The target is a guanylate cyclase domain-containing protein from Bradyrhizobium sp. LMTR 3, and the sequence used may represent just one domain.

Target sequence: MGDGVNVAARLEGINKNFGTTICISSNVAAAAGSDIVARPIRRVQVKGRQHEFMIYELLGIRDSSDPELAAAAGIERLCQMTRTASDHFERGDFDHAAQRYEEILRVFPQDPVAKSLLAMCSAMTRA

The starting design is a 64-residue minibinder: RRRLTRRERERERERELRIFRKFVKFLRKKIKAAGSGRSPLYLFLFFRVPSPNGTEYFLVDLGQ

A model of the two together, with the target as the first chain:
């Protein structure tokens, strides 16, 4: 009964902190596969410890003929750079993750996801 | 910072919701084709849309 409310509360905080518009669960990303353009944000834990999954930002449908669904030009580079940074972050390698998110910000200075994750890397290193 | 009128925010909300419904329809097809439609509650989409009264949030179960 409360599972949807718990997920919504966690995702609302993520959208506020990361500036994302559409997020999907990792199982949705896996089912859609290469048909979508998406990038990882971070792991979240919902419904206790049993239910941890990676949240992705959905950025478009690959090769869509509908311009409202098509991914913006150049966005694949952002996605690839984010995957690399996320791999480091999620294994706890915050020094390398920070370097990767800084690289993202040199190419995409306004990316709120990289800004937020870079700040989190600094906080994790200091701890 | 640019400001939107109430009427402009309502138009933006309607446009965003139309686009979100297209994404939902597409993803539901992919989930069914992959055989993942019987999975538990890990098949969700969450979206944020502007509205005249601030920001609205929607959680969609794509396994339905």
């Amino acid at each position: 009964m409360g599972d949807g409310v718990n997920v919504a509360a966690r995702l609302e905080g993520i959208n506020k902190n990361f500036g994302t518009t559409i997020c999907i669960s990792s199982n949705v990303a896996a089912a859609a596969g290469s048909d979508i353009v998406a990038r990882p944000i971070r792991r979240v834990q919902v419904k206790g410890r049993q239910h941890e999954f990676m949240i992705y930002e959905l950025l478009g449908i690959r090769d869509s003929s509908d311009p409202e669904l098509a991914a913006a030009a150049g966005i694949e580079r952002l996605c690839q750079m984010t995957r690399t940074a996320s791999d480091h972050f999620e294994r706890g390698d915050f020094d390398h993750a920070a370097q990767r998110y800084e690289e993202i910000l040199r190419v995409f200075p306004q990316d709120p996801v990289a800004k937020s994750l870079l700040a989190m890397c600094s906080a994790m290193t200091r701890a | 910072r640019r400001r939107l009128t109430r009427r402009e925010r309502e138009r933006e909300r309607e446009r965003e919701l139309r686009i979100f419904r297209k994404f939902v329809k597409f993803l539901r097809k992919k989930i069914k084709a992959a055989g993942s439609g019987r999975s538990p509650l890990y098949l969700f989409l969450f979206f944020r849309v502007p509205s005249p009264n601030g920001t609205e949030y929607f959680l969609v179960d794509l396994g339905q």

The site centres on the target's I22–S25 strand, which pairs with the binder's first strand. On one side is a target helix carrying V7, L11 and N15. On the other, the binder's helix covers target V28, L58, I61 and L69, beside the acidic D35, D66 and E68.

All structures and binding effects here are computed, and none is an experimental result. Mutations refer to the binder, and each variant is compared with the parent, the best design up to that point.

Predicted consequence of L62K: weakened binding. In the parent, this loop leucine rests against target V28. The lysine finds no lasting partner and the binder moves, suggesting that a charged side chain is a poor substitute beside this nonpolar residue.

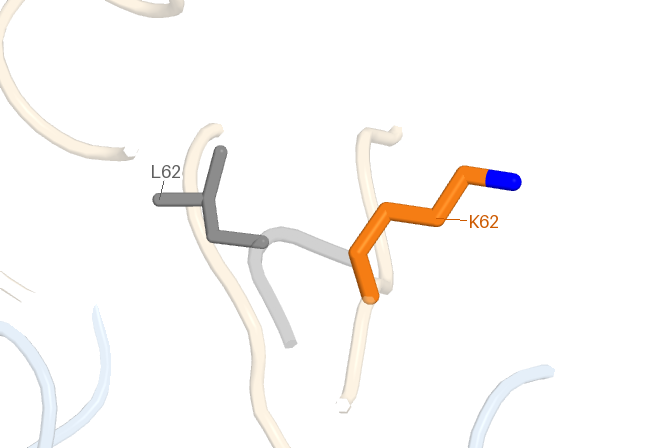
L62K, with the old binder overlaid on the new pose, in the close-up colours of gray for old side chains, orange for new and blue for target residues, though none of the last is near enough to appear. These views use one predicted model apiece and draw its polar contacts as dashes; the text goes by what most predictions agree on, which may be fewer bonds.

According to the prediction, the F20L/F46W variant binds about as well as the parent. Helix position 20 loses touch with target T21 and I22. On the first strand, tryptophan exchanges target A8 for C23 while keeping L11, E12, N15 and the backbone pairing, so there appears to be room for a larger ring.

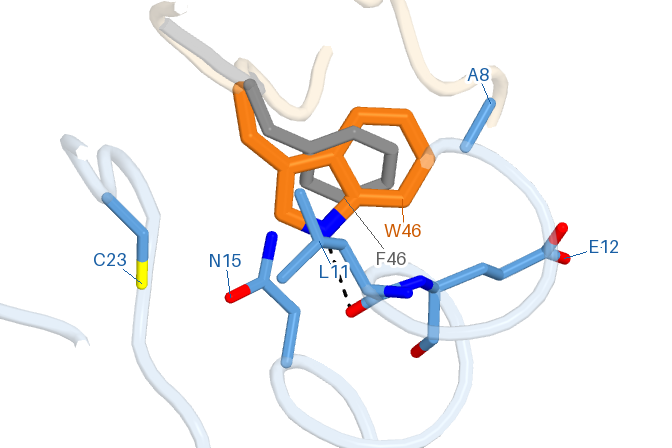
F46W with target A8, L11, E12, N15 and C23.

Flag on F44M/L45V: possibly no effect on predicted affinity. Both strand residues touch less of the target. Methionine keeps target L11 but loses V7, F53 and I55, and valine keeps I24 but loses I22. The backbone hydrogen bonds to target S25 survive, which may explain why these smaller nonpolar side chains suffice.

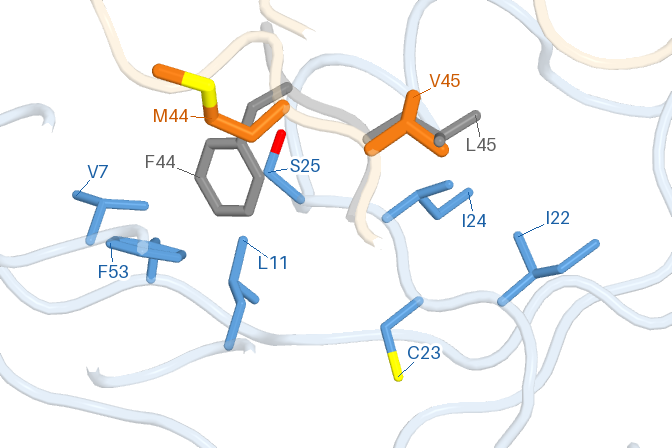
F44M and L45V with target V7, L11, I22–S25 and F53.

There is reason to expect that R48Q makes binding neither stronger nor weaker. At the end of the first strand, glutamine gives up the arginine's hydrogen bonds to the backbone of target G19 and T20 but still pairs with T21. Those side-chain bonds seem dispensable.

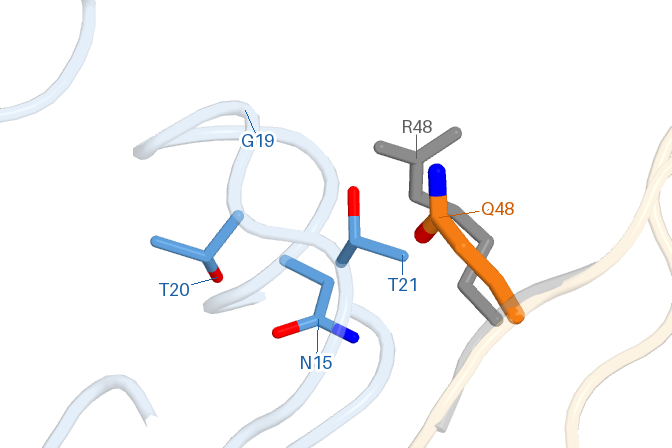
R48Q with target N15, G19, T20 and T21.

Predicted consequence of I19R/F47E: greatly weakened binding. On the helix, arginine stays against target E68 and adds a hydrogen bond to its backbone. On the strand, glutamate loses the phenylalanine's contact with target I22, and the binder is displaced. Placing a charge by that isoleucine is a plausible cause, although neither mutation is tested alone.

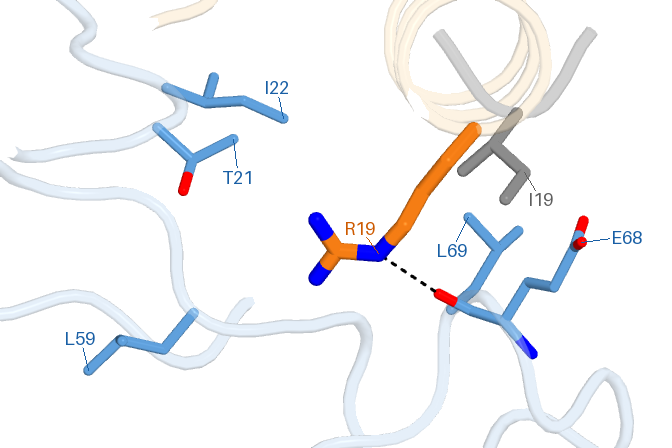
I19R with target T21, I22, E68 and L69.

According to the prediction, the F26D/I31W variant binds far worse than the parent. Binder F26 lies against target D35 and I61, whereas aspartate retains only I61 and could be repelled by D35. Further along the helix, tryptophan touches target A31 instead of V28. The binder settles differently, and either mutation could be responsible.

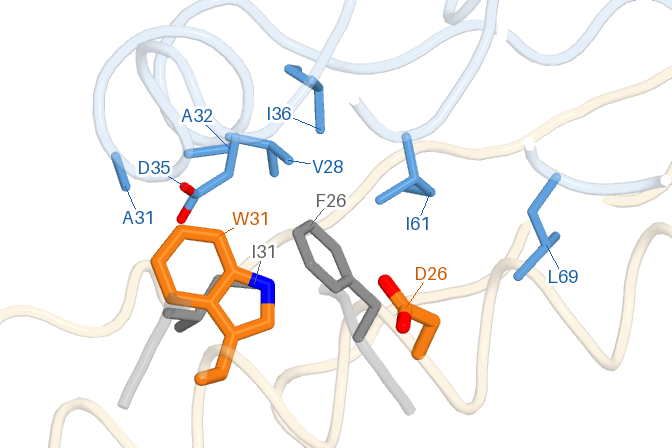
F26D and I31W with target V28, A31, A32, D35 and I61.

Flag on L45D/R48Q: possible large loss of predicted affinity. Leucine's contacts with target I22 and I24 give way to an aspartate that only grazes C23. The binder moves, and position 48 no longer pairs with target T21. Since R48Q alone is tolerated, the likely culprit is the charge at 45, facing a hydrophobic surface.

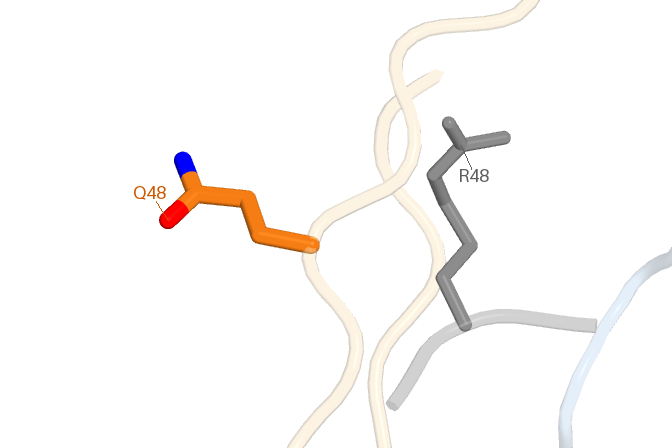
R48Q, with the old binder overlaid on the new pose and no target residue near enough to appear.

There is reason to expect that F46H leaves binding about the same. Histidine loses target A8, keeps L11, E12 and the pairing with C23, and forms hydrogen bonds with N15. This position borders both polar and nonpolar residues, so the new bonds may simply offset the lost packing.

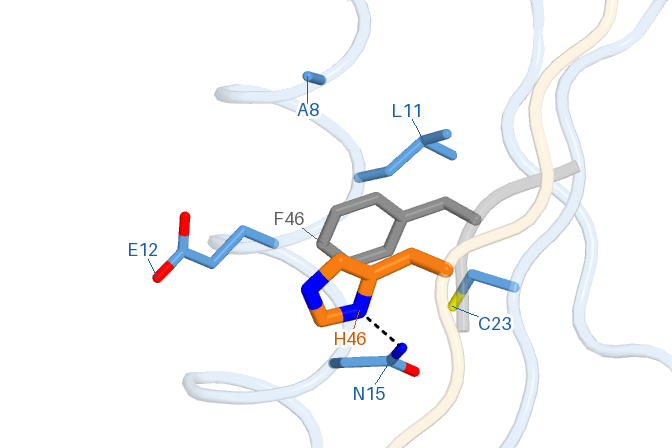
F46H with target A8, L11, E12, N15 and C23.

Predicted consequence of F23W: preserved binding. This helix residue sits among target I22, L58, G60, I61 and L69, and tryptophan reaches the same set. The hydrophobic patch appears to accept a larger aromatic without rewarding it.

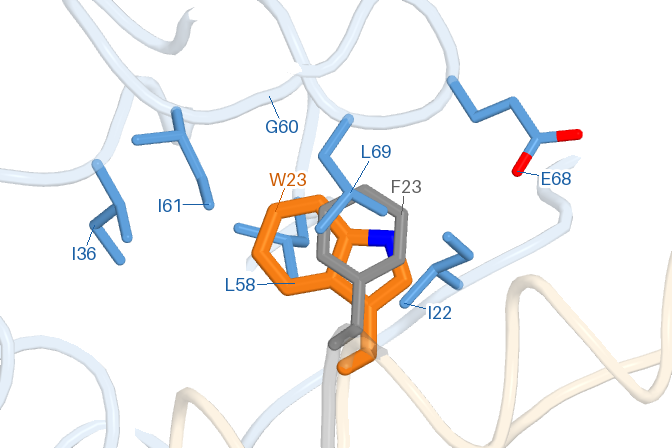
F23W with target I22, L58, G60, I61 and L69.

According to the prediction, the F26E/F47H variant binds far worse than the parent. It cannot be placed reliably on the target, so its contacts are unknown. The mutations remove phenylalanines that meet target D35 and I61 (from position 26) and I22 (from 47). Polar replacements may suit these surfaces poorly, but their separate effects are unresolved.

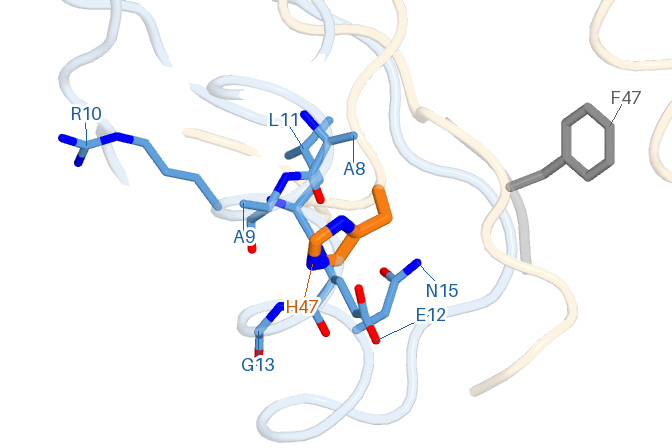
F47H, with the variant overlaid on the earlier design's pose, near target residues A8–G13 and N15.

Flag on L41P/Y57Q: possible gain in predicted affinity. Loop residue L41 has no stable target partner, while proline there makes a backbone hydrogen bond to target N27, perhaps by stiffening the loop before the first strand. On the second strand, glutamine touches target E12 as tyrosine does. The credit cannot be divided, and both mutations enter the new parent.

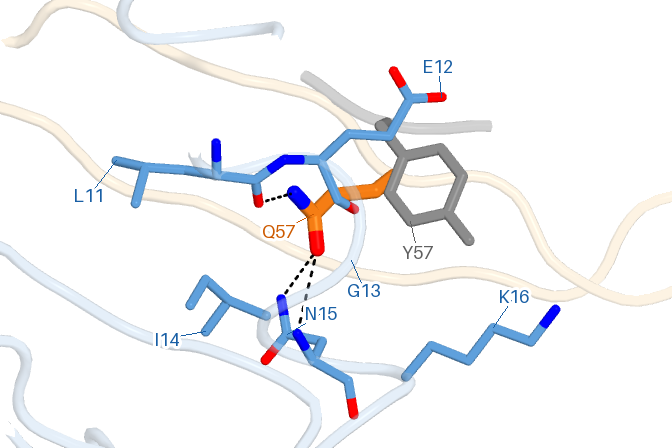
Y57Q with target residues L11–K16.

There is reason to expect that F46V makes binding stronger. Valine keeps the current parent's contact with target L11 and its backbone bonds to N15 and C23, and adds packing against C23. Binder R48 now reaches target K16, and binder L59 reaches V7. A compact, strand-favoring residue may let the surfaces fit more closely. F46V is carried forward.

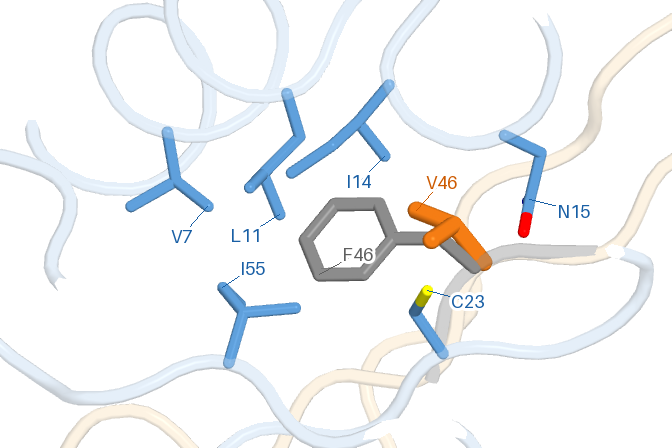
F46V with target V7, L11, N15 and C23.

Predicted consequence of Q57W: weakened binding. In the parent, which now includes V46, glutamine hydrogen-bonds to the backbone of target L11 and N15 and to the N15 side chain. Tryptophan lies against E12, N15 and K16 without those bonds, and binder V46 also loses its bond to N15. Bulk seems a poor exchange for this polar network.

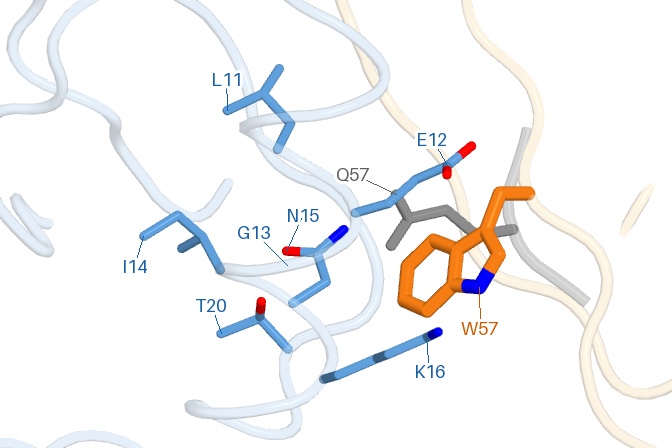
Q57W with target L11, E12, N15 and K16.

According to the prediction, the L43I variant binds worse than the parent. The loop leucine touches target N27 and V28, but isoleucine reaches only N27. Its branch nearer the backbone may keep it from V28, a loss that extra contacts by binder F44 apparently do not repay.

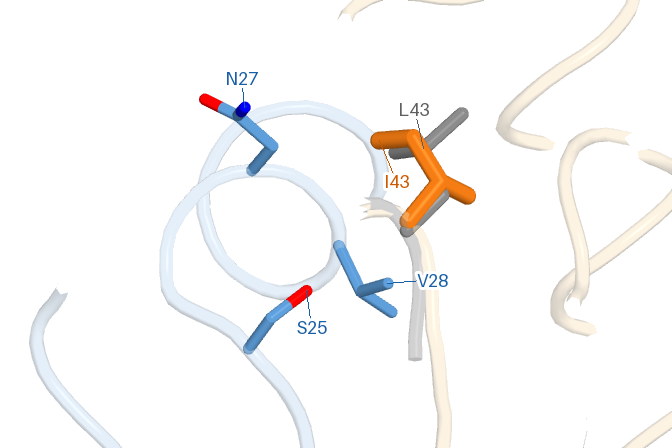
L43I with target S25, N27 and V28.

Flag on Y42F: possibly no change in predicted affinity. The loop's ring stays against target V7 and F53, trades target V46 for H51, and leaves the backbone bond to S25 intact. The tyrosine hydroxyl seems to contribute little.

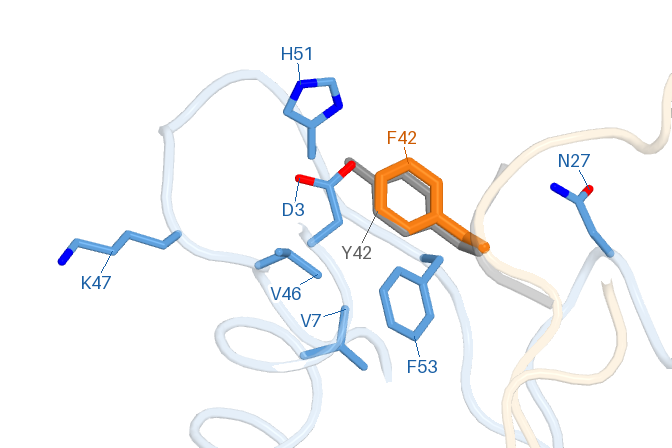
Y42F with target V7, V46, H51 and F53.

There is reason to expect that L27M neither strengthens nor weakens binding. From the helix, methionine keeps target V28 and extends to A32, I36 and L58, while binder F26 loses target D35. The broader hydrophobic contact brings no clear benefit.

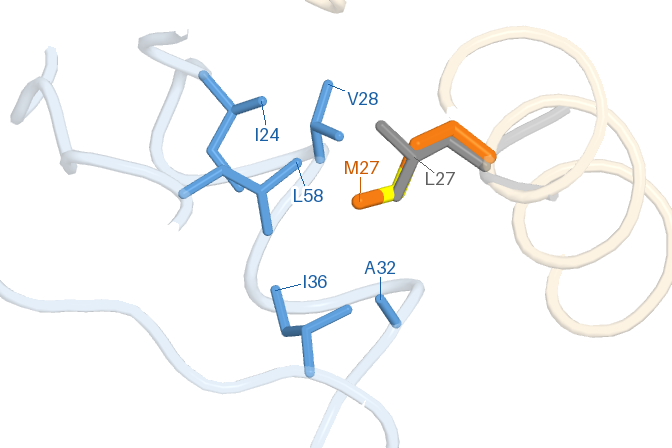
L27M with target V28, A32, I36 and L58.

Predicted consequence of V46Y/Q57I: weakened binding. Tyrosine adds target A8 and keeps the pairing with C23, but loses the backbone bond to N15. Isoleucine cannot make the glutamine's side-chain hydrogen bonds and only brushes target E12. Disruption around N15 is a plausible cause, though the two mutations are not separated.

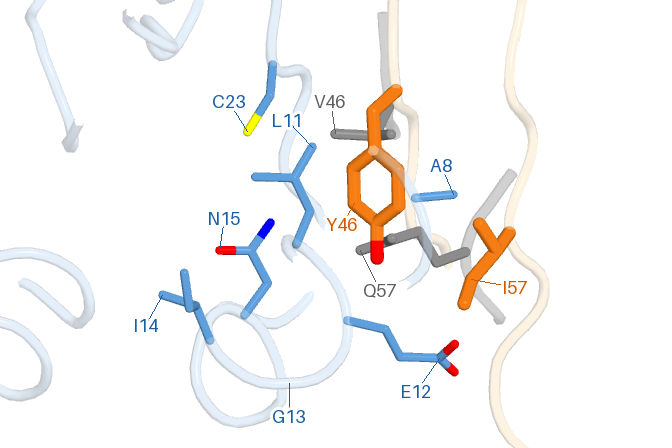
V46Y and Q57I with target A8, L11, E12, N15 and C23.

The best design overall carries L41P, F46V and Y57Q. It has a confidently modelled interface and is predicted to bind better than the start.

Final sequence: RRRLTRRERERERERELRIFRKFVKFLRKKIKAAGSGRSPPYLFLVFRVPSPNGTEQFLVDLGQ

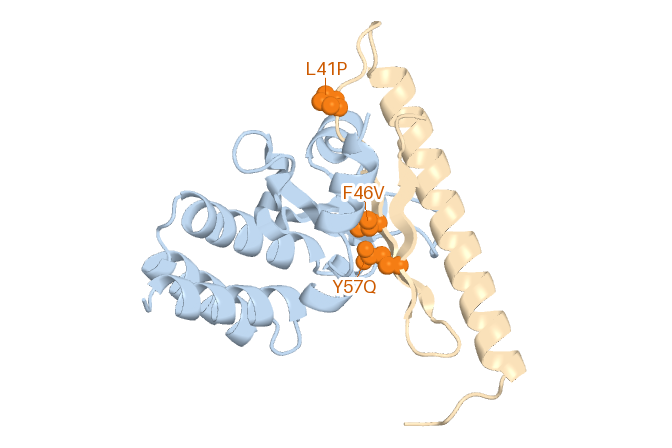
The whole final complex, with the target pale blue, the binder pale orange and the side chains that differ from the start as orange spheres.

The predictions favor a binder whose positions 44, 46 and 48 pair through the backbone with target S25, C23 and T21. Position 45 needs a nonpolar side chain facing target I22 and I24. Valine is preferred at 46, while 44 accepts methionine and 48 glutamine. Proline at 41 and glutamine at 57 are favored as a pair, with hydrogen bonds to target N27 and around N15, respectively. Either tyrosine or phenylalanine serves at 42, and leucines at 43 and 62 suit target V28.

On the binder's helix, an aromatic at 23 covers the hydrophobic patch, and leucine or methionine fits at 27. Binder R18, K22 and K30 form modelled salt bridges with target E68, D66 and D35, though their importance is untested.

The predictions argue against aspartate at 45, lysine at 62, isoleucine at 43 and tryptophan at 57. Replacing binder F26 or F47 with acidic or polar residues also looks risky, although that evidence comes entirely from double mutations.